Mutating a nanobody against a GatB/YqeY domain protein

The target is a GatB/YqeY domain-containing protein from a Caldilineaceae bacterium.

Target sequence: MSIIILRERMSQDLRTAMKHRDKVAVSLLRTLMATLDNAEAVAVDHANLPKVPTTERYEVARKELTPDEIQQLLERELADRQCTRNEYVALGLTEEVTRLETEIELIAAYL

Starting nanobody, numbered sequentially along the chain: QVQLVESGGGLVQAGGSLRLSCAASRSISRILYLGWYRQAPGKQRELVADIGRNGRPDYADSVKGRFTIARDNAKNTAYLQMNSLKPEDTAVYYCNAFVIDRGVRELWGQGTQVTVSS

Predicted complex (target, then binder):
Amino acid sequence: MSIIILRERMSQDLRTAMKHRDKVAVSLLRTLMATLDNAEAVAVDHANLPKVPTTERYEVARKELTPDEIQQLLERELADRQCTRNEYVALGLTEEVTRLETEIELIAAYL
Amino acid sequence: QVQLVESGGGLVQAGGSLRLSCAASRSISRILYLGWYRQAPGKQRELVADIGRNGRPDYADSVKGRFTIARDNAKNTAYLQMNSLKPEDTAVYYCNAFVIDRGVRELWGQGTQVTVSS
């Protein structure tokens, strides 16, 4: 799935969650979209910059995420929440476990 | 694929009660939001009640105090208890759901007829 199609789906899902006052889904989708934005942010890298200073403005091309990179990113977000869920189960934090299970299910829906 | 299955419609006398049910199919997809809409002949479809993931209901003014929406998360089922029915409640009632299916997907049932006679 391309990054463009994924962003469109997440944007639509965010609007739906906002309409239904689903704070958990809203917070998660905003976090996921920000994570994708950060992953595509142009990284300043010595290999990608001119070695000689210049007065001309230039923009380093944005890195478009590949389907494999998107999958790895979403799997990392999923694994982090699974780890946190397991910790909260051990602590008996039932409401937090329910929230994380919802987040896990939503992330998995994009994989 | 997820399909919505509606039941519980029918003919009832004014002042009577009906309970509508709406269930997702055998799919493992999770229902996030459930709602009931209705459409009377010659009128636009209108929201009757909806209920979110946390079970907080919202109702149209015309049905407040008479109708109760509930959901059973274990069964992925929504219910609409309709009490003190009036002839004005006569309509086709539609189940609406937002489900997790490669993102969030909106589904509509086929509708069930509710007819309230005086």
């Amino acid at each position: 799935m391309s990054i463009i199609i994924l962003r469109e789906r997440m944007s639509q899902d965010l609007r739906t969650a906002m309409k239904h006052r689903d704070k958990v889904a809203v917070s998660l989708l905003r976090t996921l979209m920000a994570t994708l934005d950060n992953a595509e942010a142009v990284a300043v890298d010595h290999a990608n910059l001119p070695k000689v200073p210049t007065t001309e403005r230039y923009e380093v091309a944005r890195k478009e995420l590949t389907p494999d990179e998107i999958q790895q990113l979403l799997e990392r977000e999923l694994a982090d929440r699974q780890c946190t869920r397991n910790e909260y189960v051990a602590l008996g934090l039932t409401e937090e476990v329910t929230r994380l299970e919802t987040e896990i299910e939503l992330i998995a829906a994009y994989l | 694929q997820v399909q919505l299955v509606e039941s519980g419609g029918g003919l009832v006398q004014a002042g009577g009660s009906l309970r509508l049910s709406c269930a997702a199919s055998r799919s493992i997809s999770r229902i996030l939001y459930l709602g009931w809409y209705r459409q009377a002949p010659g009128k636009q479809r209108e929201l009757v009640a909806d209920i979110g993931r946390n079970g907080r209901p919202d109702y149209a003014d015309s049905v407040k105090g008479r109708f109760t929406i509930a959901r059973d998360n274990a069964k992925n089922t929504a219910y609409l208890q309709m009490n003190s029915l009036k002839p004005e409640d006569t309509a086709v009632y539609y189940c609406n759901a937002f489900v997790i299916d490669r993102g969030v997907r909106e589904l509509w049932g086929q509708g069930t007829q509710v007819t309230v006679s005086s």

Every structure and binding outcome here is a computer prediction, and none has been measured in an experiment.

Q: Is Arg30→Lys/Leu32→Arg/Gly103→Ser predicted to be harmful or helpful?

A: Very harmful, apparently, so the starting design remains the parent, the best design so far. In its CDR1 loop, Arg30 forms a salt bridge with target Glu105 and Leu32 grazes target Leu106. In CDR3, Gly103 makes a backbone hydrogen bond with target Ala109. The mutant has no reliable pose, and the blame cannot be divided.

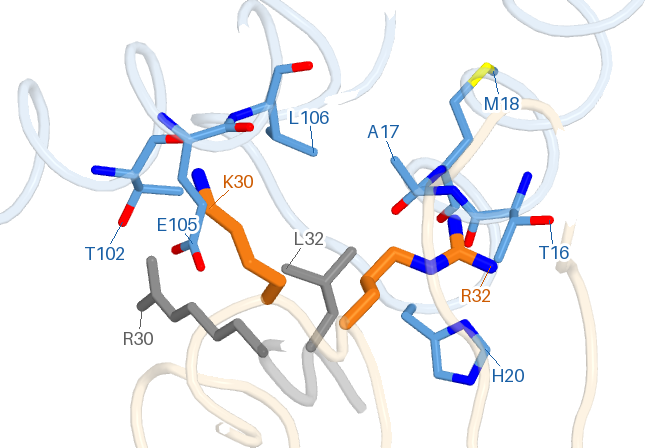
Leu32→Arg and Arg30→Lys overlaid on the parent's pose near target His20, Glu105 and Leu106, with old side chains gray, new ones orange and target residues blue. In every panel, a dashed line is a polar contact in that particular model; some don't hold up in repeat predictions, and the text doesn't count them.

Q: Can you say whether Tyr33→Phe/Arg53→Asn/Arg102→Lys should hurt or help binding?

A: It hurts, by prediction. Binder Tyr33 lies against target Thr16, His20 and Asp22, hydrogen-bonding to the last. Arg53, in CDR2, pairs with target Asp22 and hydrogen-bonds to target Thr102, while the backbone of binder Arg102 bonds to target Arg9. Losing both a hydroxyl and a charge beside Asp22 may be why the mutant's placement is uncertain.

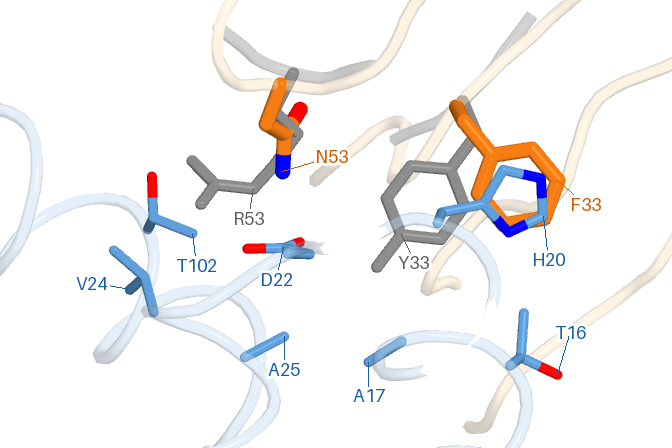
Tyr33→Phe and Arg53→Asn overlaid on the parent's pose near target His20, Asp22 and Thr102.

Q: Plainly, is Arg30→Ile/Ile100→Ala/Gly103→Glu expected to help or harm binding?

A: The prediction is severe harm, with no dependable pose. Binder Ile100, in CDR3, rests against target Glu105 and Leu106, and alanine offers much less surface. Ile30 cannot form a salt bridge, and Glu103 replaces a flexible glycine with an acid. Any of these could matter.

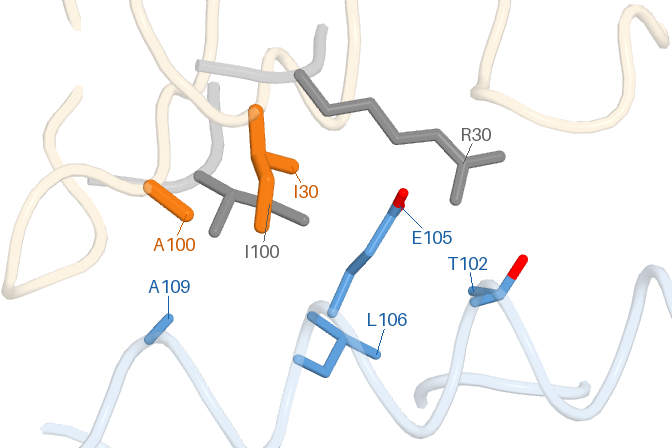
Arg30→Ile and Ile100→Ala beside target Glu105, Leu106 and Ala109.

Q: Would the binder be predicted to bind better or worse after Arg53→Ser?

A: Far worse, apparently. This mutation alone leaves the binder without a settled position. Serine is short and neutral, so it probably cannot replace arginine's links to target Asp22 and Thr102.

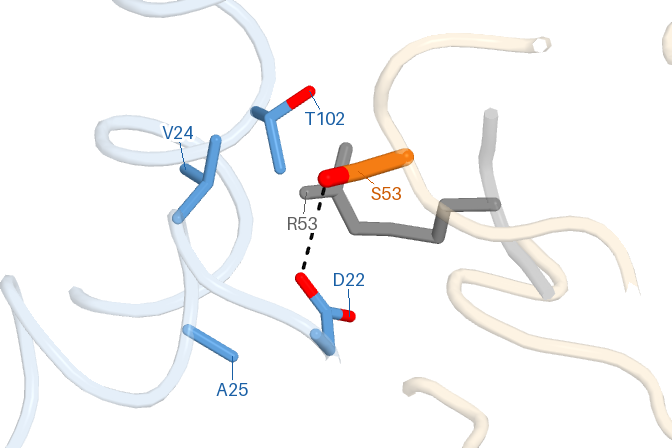
Arg53→Ser beside target Asp22, Val24 and Thr102.

Q: Is Tyr33→Thr/Arg53→Trp/Phe98→Gln harmful or helpful in the prediction?

A: Very harmful, apparently. Binder Tyr33 and Phe98, the latter in CDR3, both cover target Thr16 and His20. The mutant gives up these rings along with the charge of Arg53, and no convincing complex emerges. Tryptophan's bulk evidently does not offset the combined change.

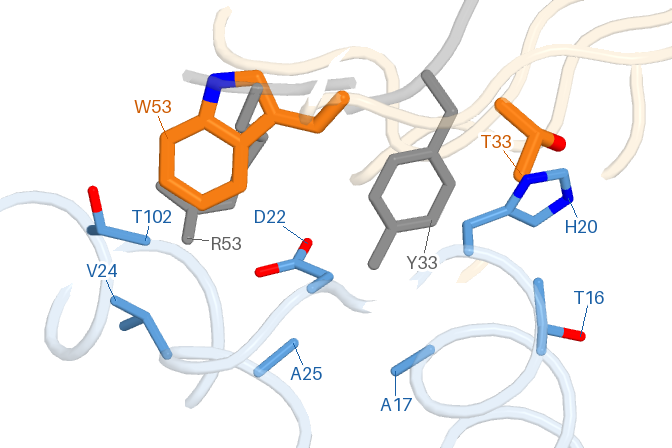
Arg53→Trp and Tyr33→Thr near target Thr16, His20, Asp22 and Thr102.

Q: Does Tyr33→Phe/Arg53→Lys/Val104→Phe hurt or help predicted binding?

A: It hurts badly, and the pose becomes unreliable. Lys53 keeps the positive charge but has less reach and fewer ways to hydrogen-bond than arginine. Phe33 lacks the hydroxyl that meets target Asp22, and Phe104 may crowd the spot where binder Val104, in CDR3, touches target Asp13.

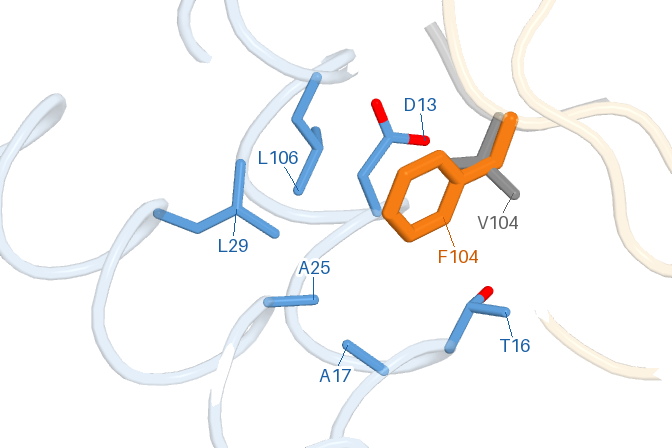
Val104→Phe near target Asp13, Thr16 and Leu106.

Q: In plain terms, should Arg30→Tyr/Tyr33→Leu/Arg53→Lys help or harm binding?

A: It is predicted to harm it. Tyr30 cannot keep the salt bridge to target Glu105, Leu33 cannot hydrogen-bond to target Asp22, and Lys53 only partly imitates arginine. With no trustworthy pose, their separate effects are unknown.

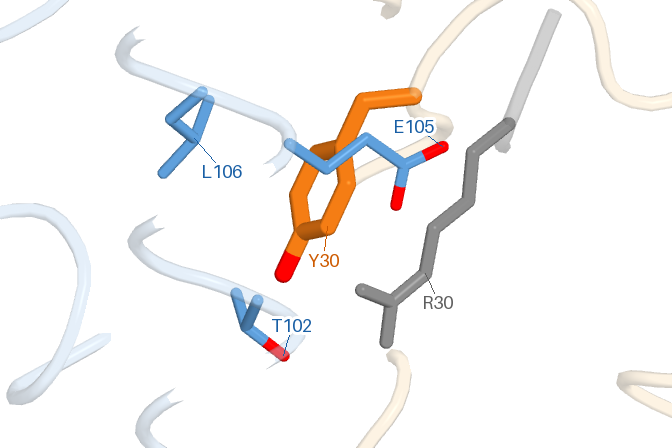
Arg30→Tyr overlaid on the parent's pose beside target Thr102, Glu105 and Leu106.

Q: Would modelled binding be better or worse after Tyr33→Ile?

A: Much worse, apparently, with no clear placement. Isoleucine lacks the length and polar tip with which tyrosine spans target Thr16, His20 and Asp22. This suggests that a plain hydrocarbon is not enough at this charged patch.

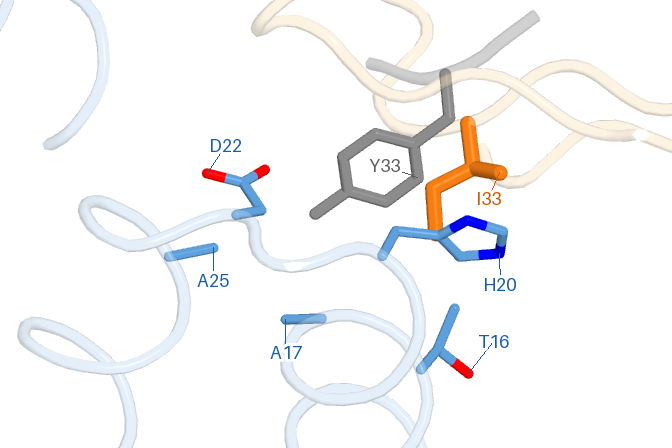
Tyr33→Ile near target Thr16, His20 and Asp22.

Q: Is Tyr33→Phe/Arg53→His/Arg102→Thr likely to be harmful or helpful?

A: Very harmful, says the prediction, which finds no firm pose. Phe33 has no hydroxyl and His53 is mostly uncharged, so target Asp22 probably loses its partners. Binder Arg102 bonds through its backbone, which threonine could also do in principle.

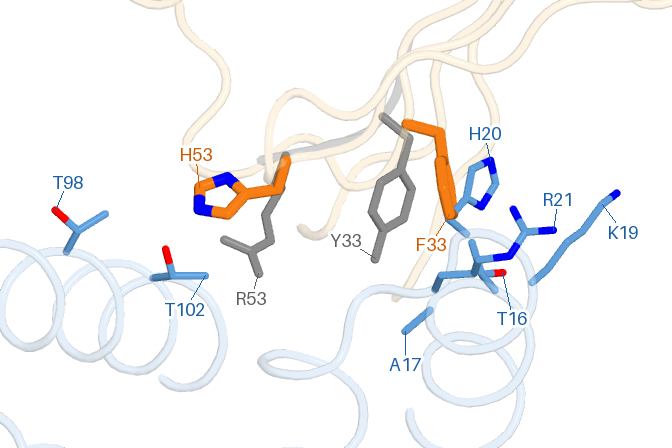
Tyr33→Phe and Arg53→His overlaid on the parent's pose near target Thr16, His20 and Thr102.

Q: Can you say whether Tyr33→Leu/Arg53→Ile/Ile100→Ser is predicted to hurt or help?

A: Neither; it comes out about level, and the parent stays. The mutant, however, docks differently. Leu33 now lies against target Arg15, Met18 and Lys19, Ser100 hydrogen-bonds to target Arg30, and Ile53 has no lasting contact. The result therefore does not show that the original pose tolerates these mutations.

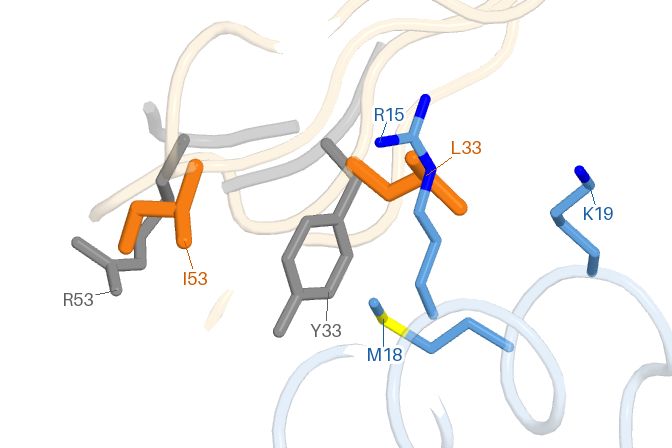
Tyr33→Leu and Arg53→Ile near target Arg15, Met18 and Lys19, with the parent overlaid on the mutant's pose.

Q: Put plainly, does Tyr33→Phe/Arg53→Ser/Arg102→Val help or harm predicted binding?

A: It harms it greatly, and no pose is well supported. Arg53→Ser is very damaging by itself, so losing its hold on target Asp22 and Thr102 could account for the result. Little can be learned about Phe33 or Val102.

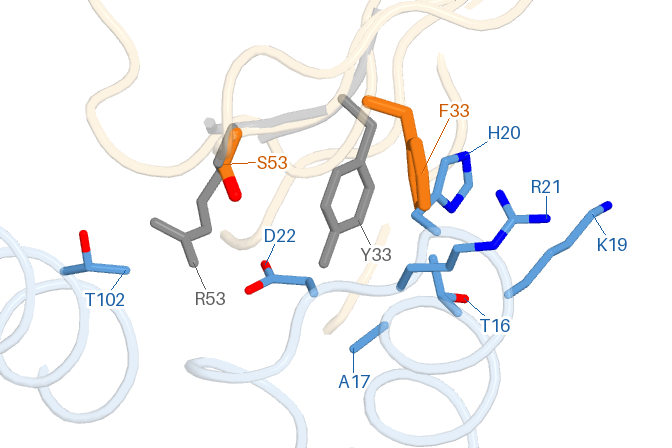
Tyr33→Phe and Arg53→Ser overlaid on the parent's pose near target His20, Asp22 and Thr102.

Q: Would the binder be expected to bind better or worse after Arg30→Lys/Phe98→Leu/Glu106→Asp?

A: Better, by prediction, and this mutant becomes the parent. The pose shifts. Lys30 touches target Thr102 and Glu105 without the old salt bridge, and Leu98 meets target His20 and Asp22, leaving Thr16. In CDR3, where Glu106 had no steady partner, the shorter Asp106 touches and hydrogen-bonds to target His20.

Elsewhere, binder Arg53 gains contact with target Val24 and Thr98, and Val104 with target Thr16, while Tyr33 lets go of target Thr16 and Asp22. Smaller side chains may let CDR3 fit better around His20, but no single mutation can take the credit.

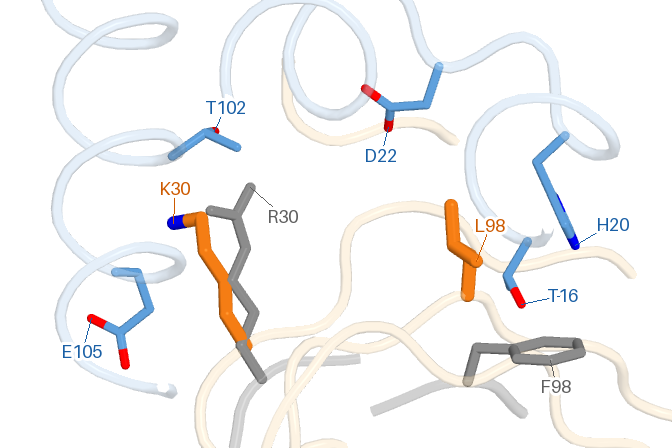
Phe98→Leu and Arg30→Lys near target His20, Asp22, Thr102 and Glu105.

Q: Is Leu32→Asn predicted to be harmful or helpful?

A: Very harmful, apparently, leaving no credible pose. Binder Leu32 only brushes target Asp22 and Thr102, so its contacts do not explain the loss. Perhaps it supports the shape of CDR1.

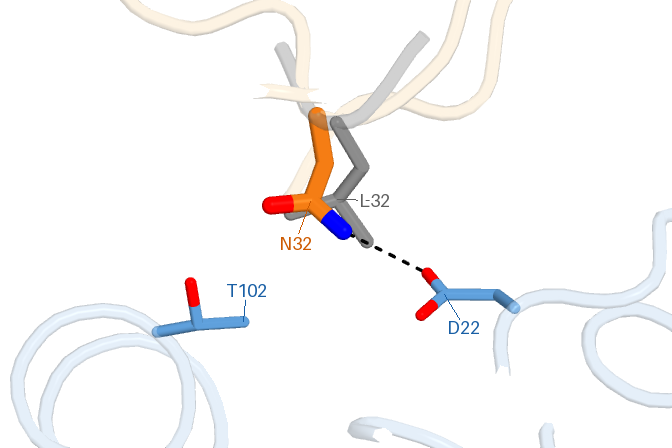
Leu32→Asn beside target Asp22 and Thr102.

Q: Should Val104→His hurt or help binding?

A: It is predicted to hurt badly. Binder Val104 nestles among target Asp13, Thr16 and Leu106, and its backbone hydrogen-bonds to Asp13. A larger, polar ring probably fits this space poorly, and the mutant finds no definite position.

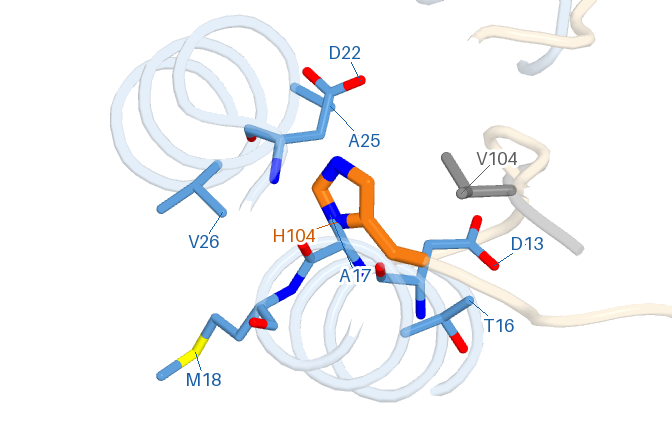
Val104→His overlaid on the parent's pose near target Asp13, Thr16 and Ala17.

Q: Plainly, is Leu98→Tyr expected to help or harm binding?

A: It harms predicted binding. Binder residue 98 leaves target His20 and Asp22 to touch Thr16 and hydrogen-bond to Asp13. As the pose shifts, binder Lys30 gains a salt bridge with target Glu105, and Tyr33 reaches target Thr16 and Ala17. But Val104 loses its backbone bond to target Asp13, and Arg53 leaves target Val24 and Thr98. The larger ring seems to displace more than it adds.

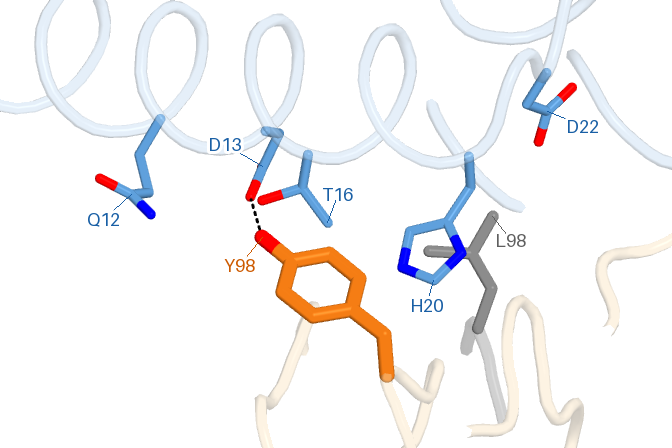
Leu98→Tyr near target Asp13, Thr16, His20 and Asp22.

Q: Would predicted binding be better or worse after Leu32→Pro/Arg53→Tyr/Val104→Ile?

A: Far worse, apparently, with the placement in doubt. Proline may distort CDR1, Tyr53 cannot form the salt bridge to target Asp22, and Ile104 adds bulk near target Asp13 and Leu106. Since they come together, whether isoleucine alone would fit is unknown.

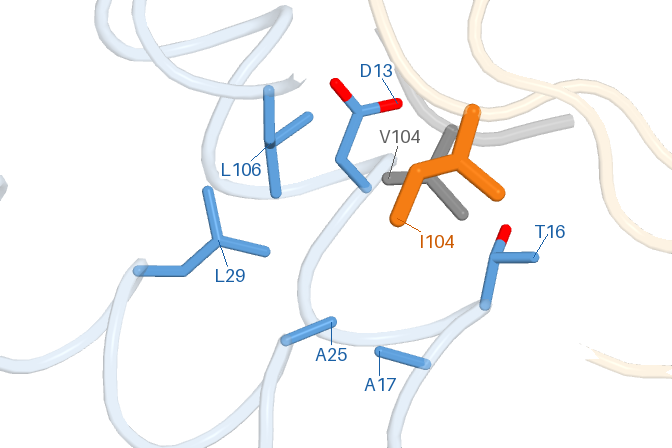
Val104→Ile near target Asp13, Thr16 and Leu106.

Q: Is Tyr33→Arg harmful or helpful in the prediction?

A: Very helpful, apparently, and this mutant becomes the parent. The outgoing Tyr33 touches only target His20. Arg33 lies along target His20 and Asp22, hydrogen-bonds to the His20 backbone and forms a salt bridge with Asp22.

Binder Arg53 gives up target Asp22, Val24 and Thr98 and pairs with target Glu105, so each of these acids has its own arginine. Arg33 does sit near the like charge of target Arg21. However, binder Asp50 and Asp58, in CDR2, now form salt bridges with Arg21, which probably offsets the repulsion.

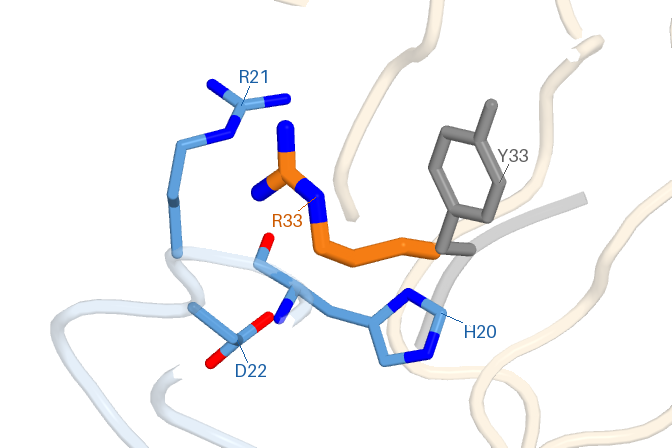
Tyr33→Arg beside target His20, Arg21 and Asp22.

Q: Can you say whether Arg33→Asn/Asp50→Tyr/Leu98→Tyr should hurt or help binding?

A: It hurts greatly, by prediction. Asn33 only skims target His20, Tyr50 makes no steady contact, and both it and binder Asp58 are left without a bridge to target Arg21. Binder Arg53 returns to target Asp22, abandoning Thr102 and Glu105.

Tyr98 touches target Thr16 and His20 and hydrogen-bonds to Asp22, while binder Lys30 and Asp106 pair with target Glu105 and Lys19 respectively. These gains apparently cannot replace the charge network around Arg21 and Asp22.

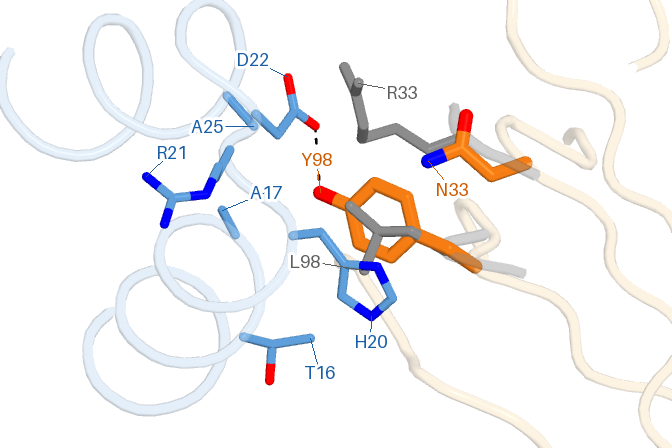
Leu98→Tyr and Arg33→Asn near target Thr16, His20, Arg21 and Asp22.

Q: In plain terms, does Val104→His help or harm predicted binding now that the parent carries Arg33?

A: It harms it severely, again leaving no reliable pose. Valine still occupies the space among target Asp13, Thr16 and Leu106. The same result in two parents suggests a local misfit that better charge pairing elsewhere cannot rescue.

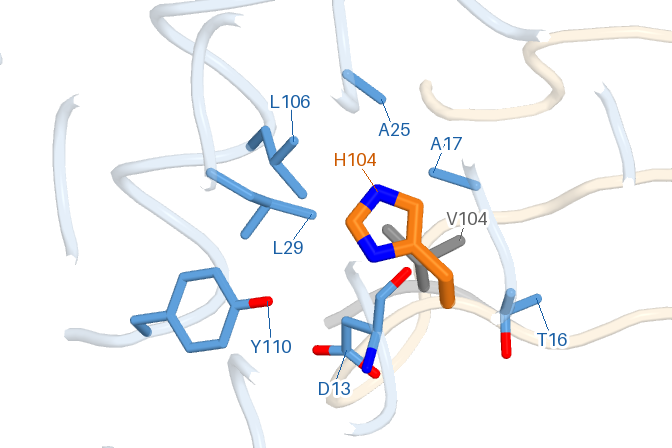
Val104→His overlaid on the parent's pose near target Asp13, Thr16 and Leu106.

The best design carries Arg30→Lys/Tyr33→Arg/Phe98→Leu/Glu106→Asp. It is predicted to bind far better than the starting nanobody, and its interface is modelled with confidence.

Final sequence: QVQLVESGGGLVQAGGSLRLSCAASRSISKILRLGWYRQAPGKQRELVADIGRNGRPDYADSVKGRFTIARDNAKNTAYLQMNSLKPEDTAVYYCNALVIDRGVRDLWGQGTQVTVSS

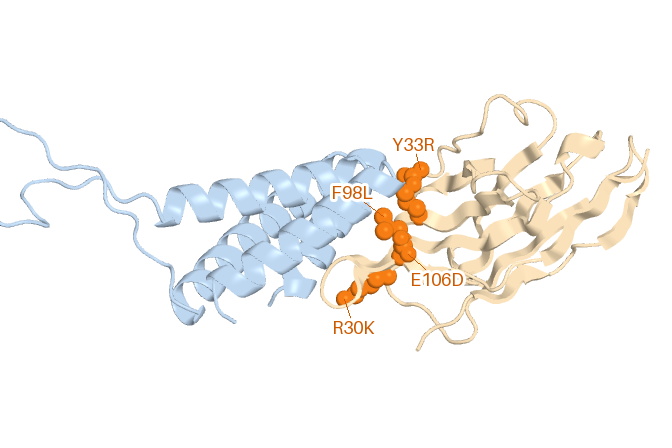
The whole final complex, with the target pale blue, the binder pale orange and the side chains that differ from the start shown as orange spheres.

For this target, the predictions favor matched charges around the stretch from His20 to Asp22. Binder position 33 does best with arginine, which reaches target Asp22 and the His20 backbone, while binder Asp50 and Asp58 meet target Arg21. A second arginine, at binder position 53, holds target Thr102 and Glu105. Target His20 also hydrogen-bonds with binder Asn96 and Asp106.

Alongside these, the predictions favor modest hydrophobic side chains in CDR3: Leu98 against target His20 and Asp22, Ile100 against target Glu105 and Leu106, and Val104 among target Asp13, Thr16 and Leu106. The backbones of binder Arg102 and Val104 tie this loop to target Arg9 and Asp13 respectively. Binder Leu32 is worth keeping despite its slight contact.

The clearest things to avoid, each predicted to weaken binding on its own, are asparagine at binder position 32, isoleucine at 33, serine at 53, tyrosine at 98 and histidine at 104.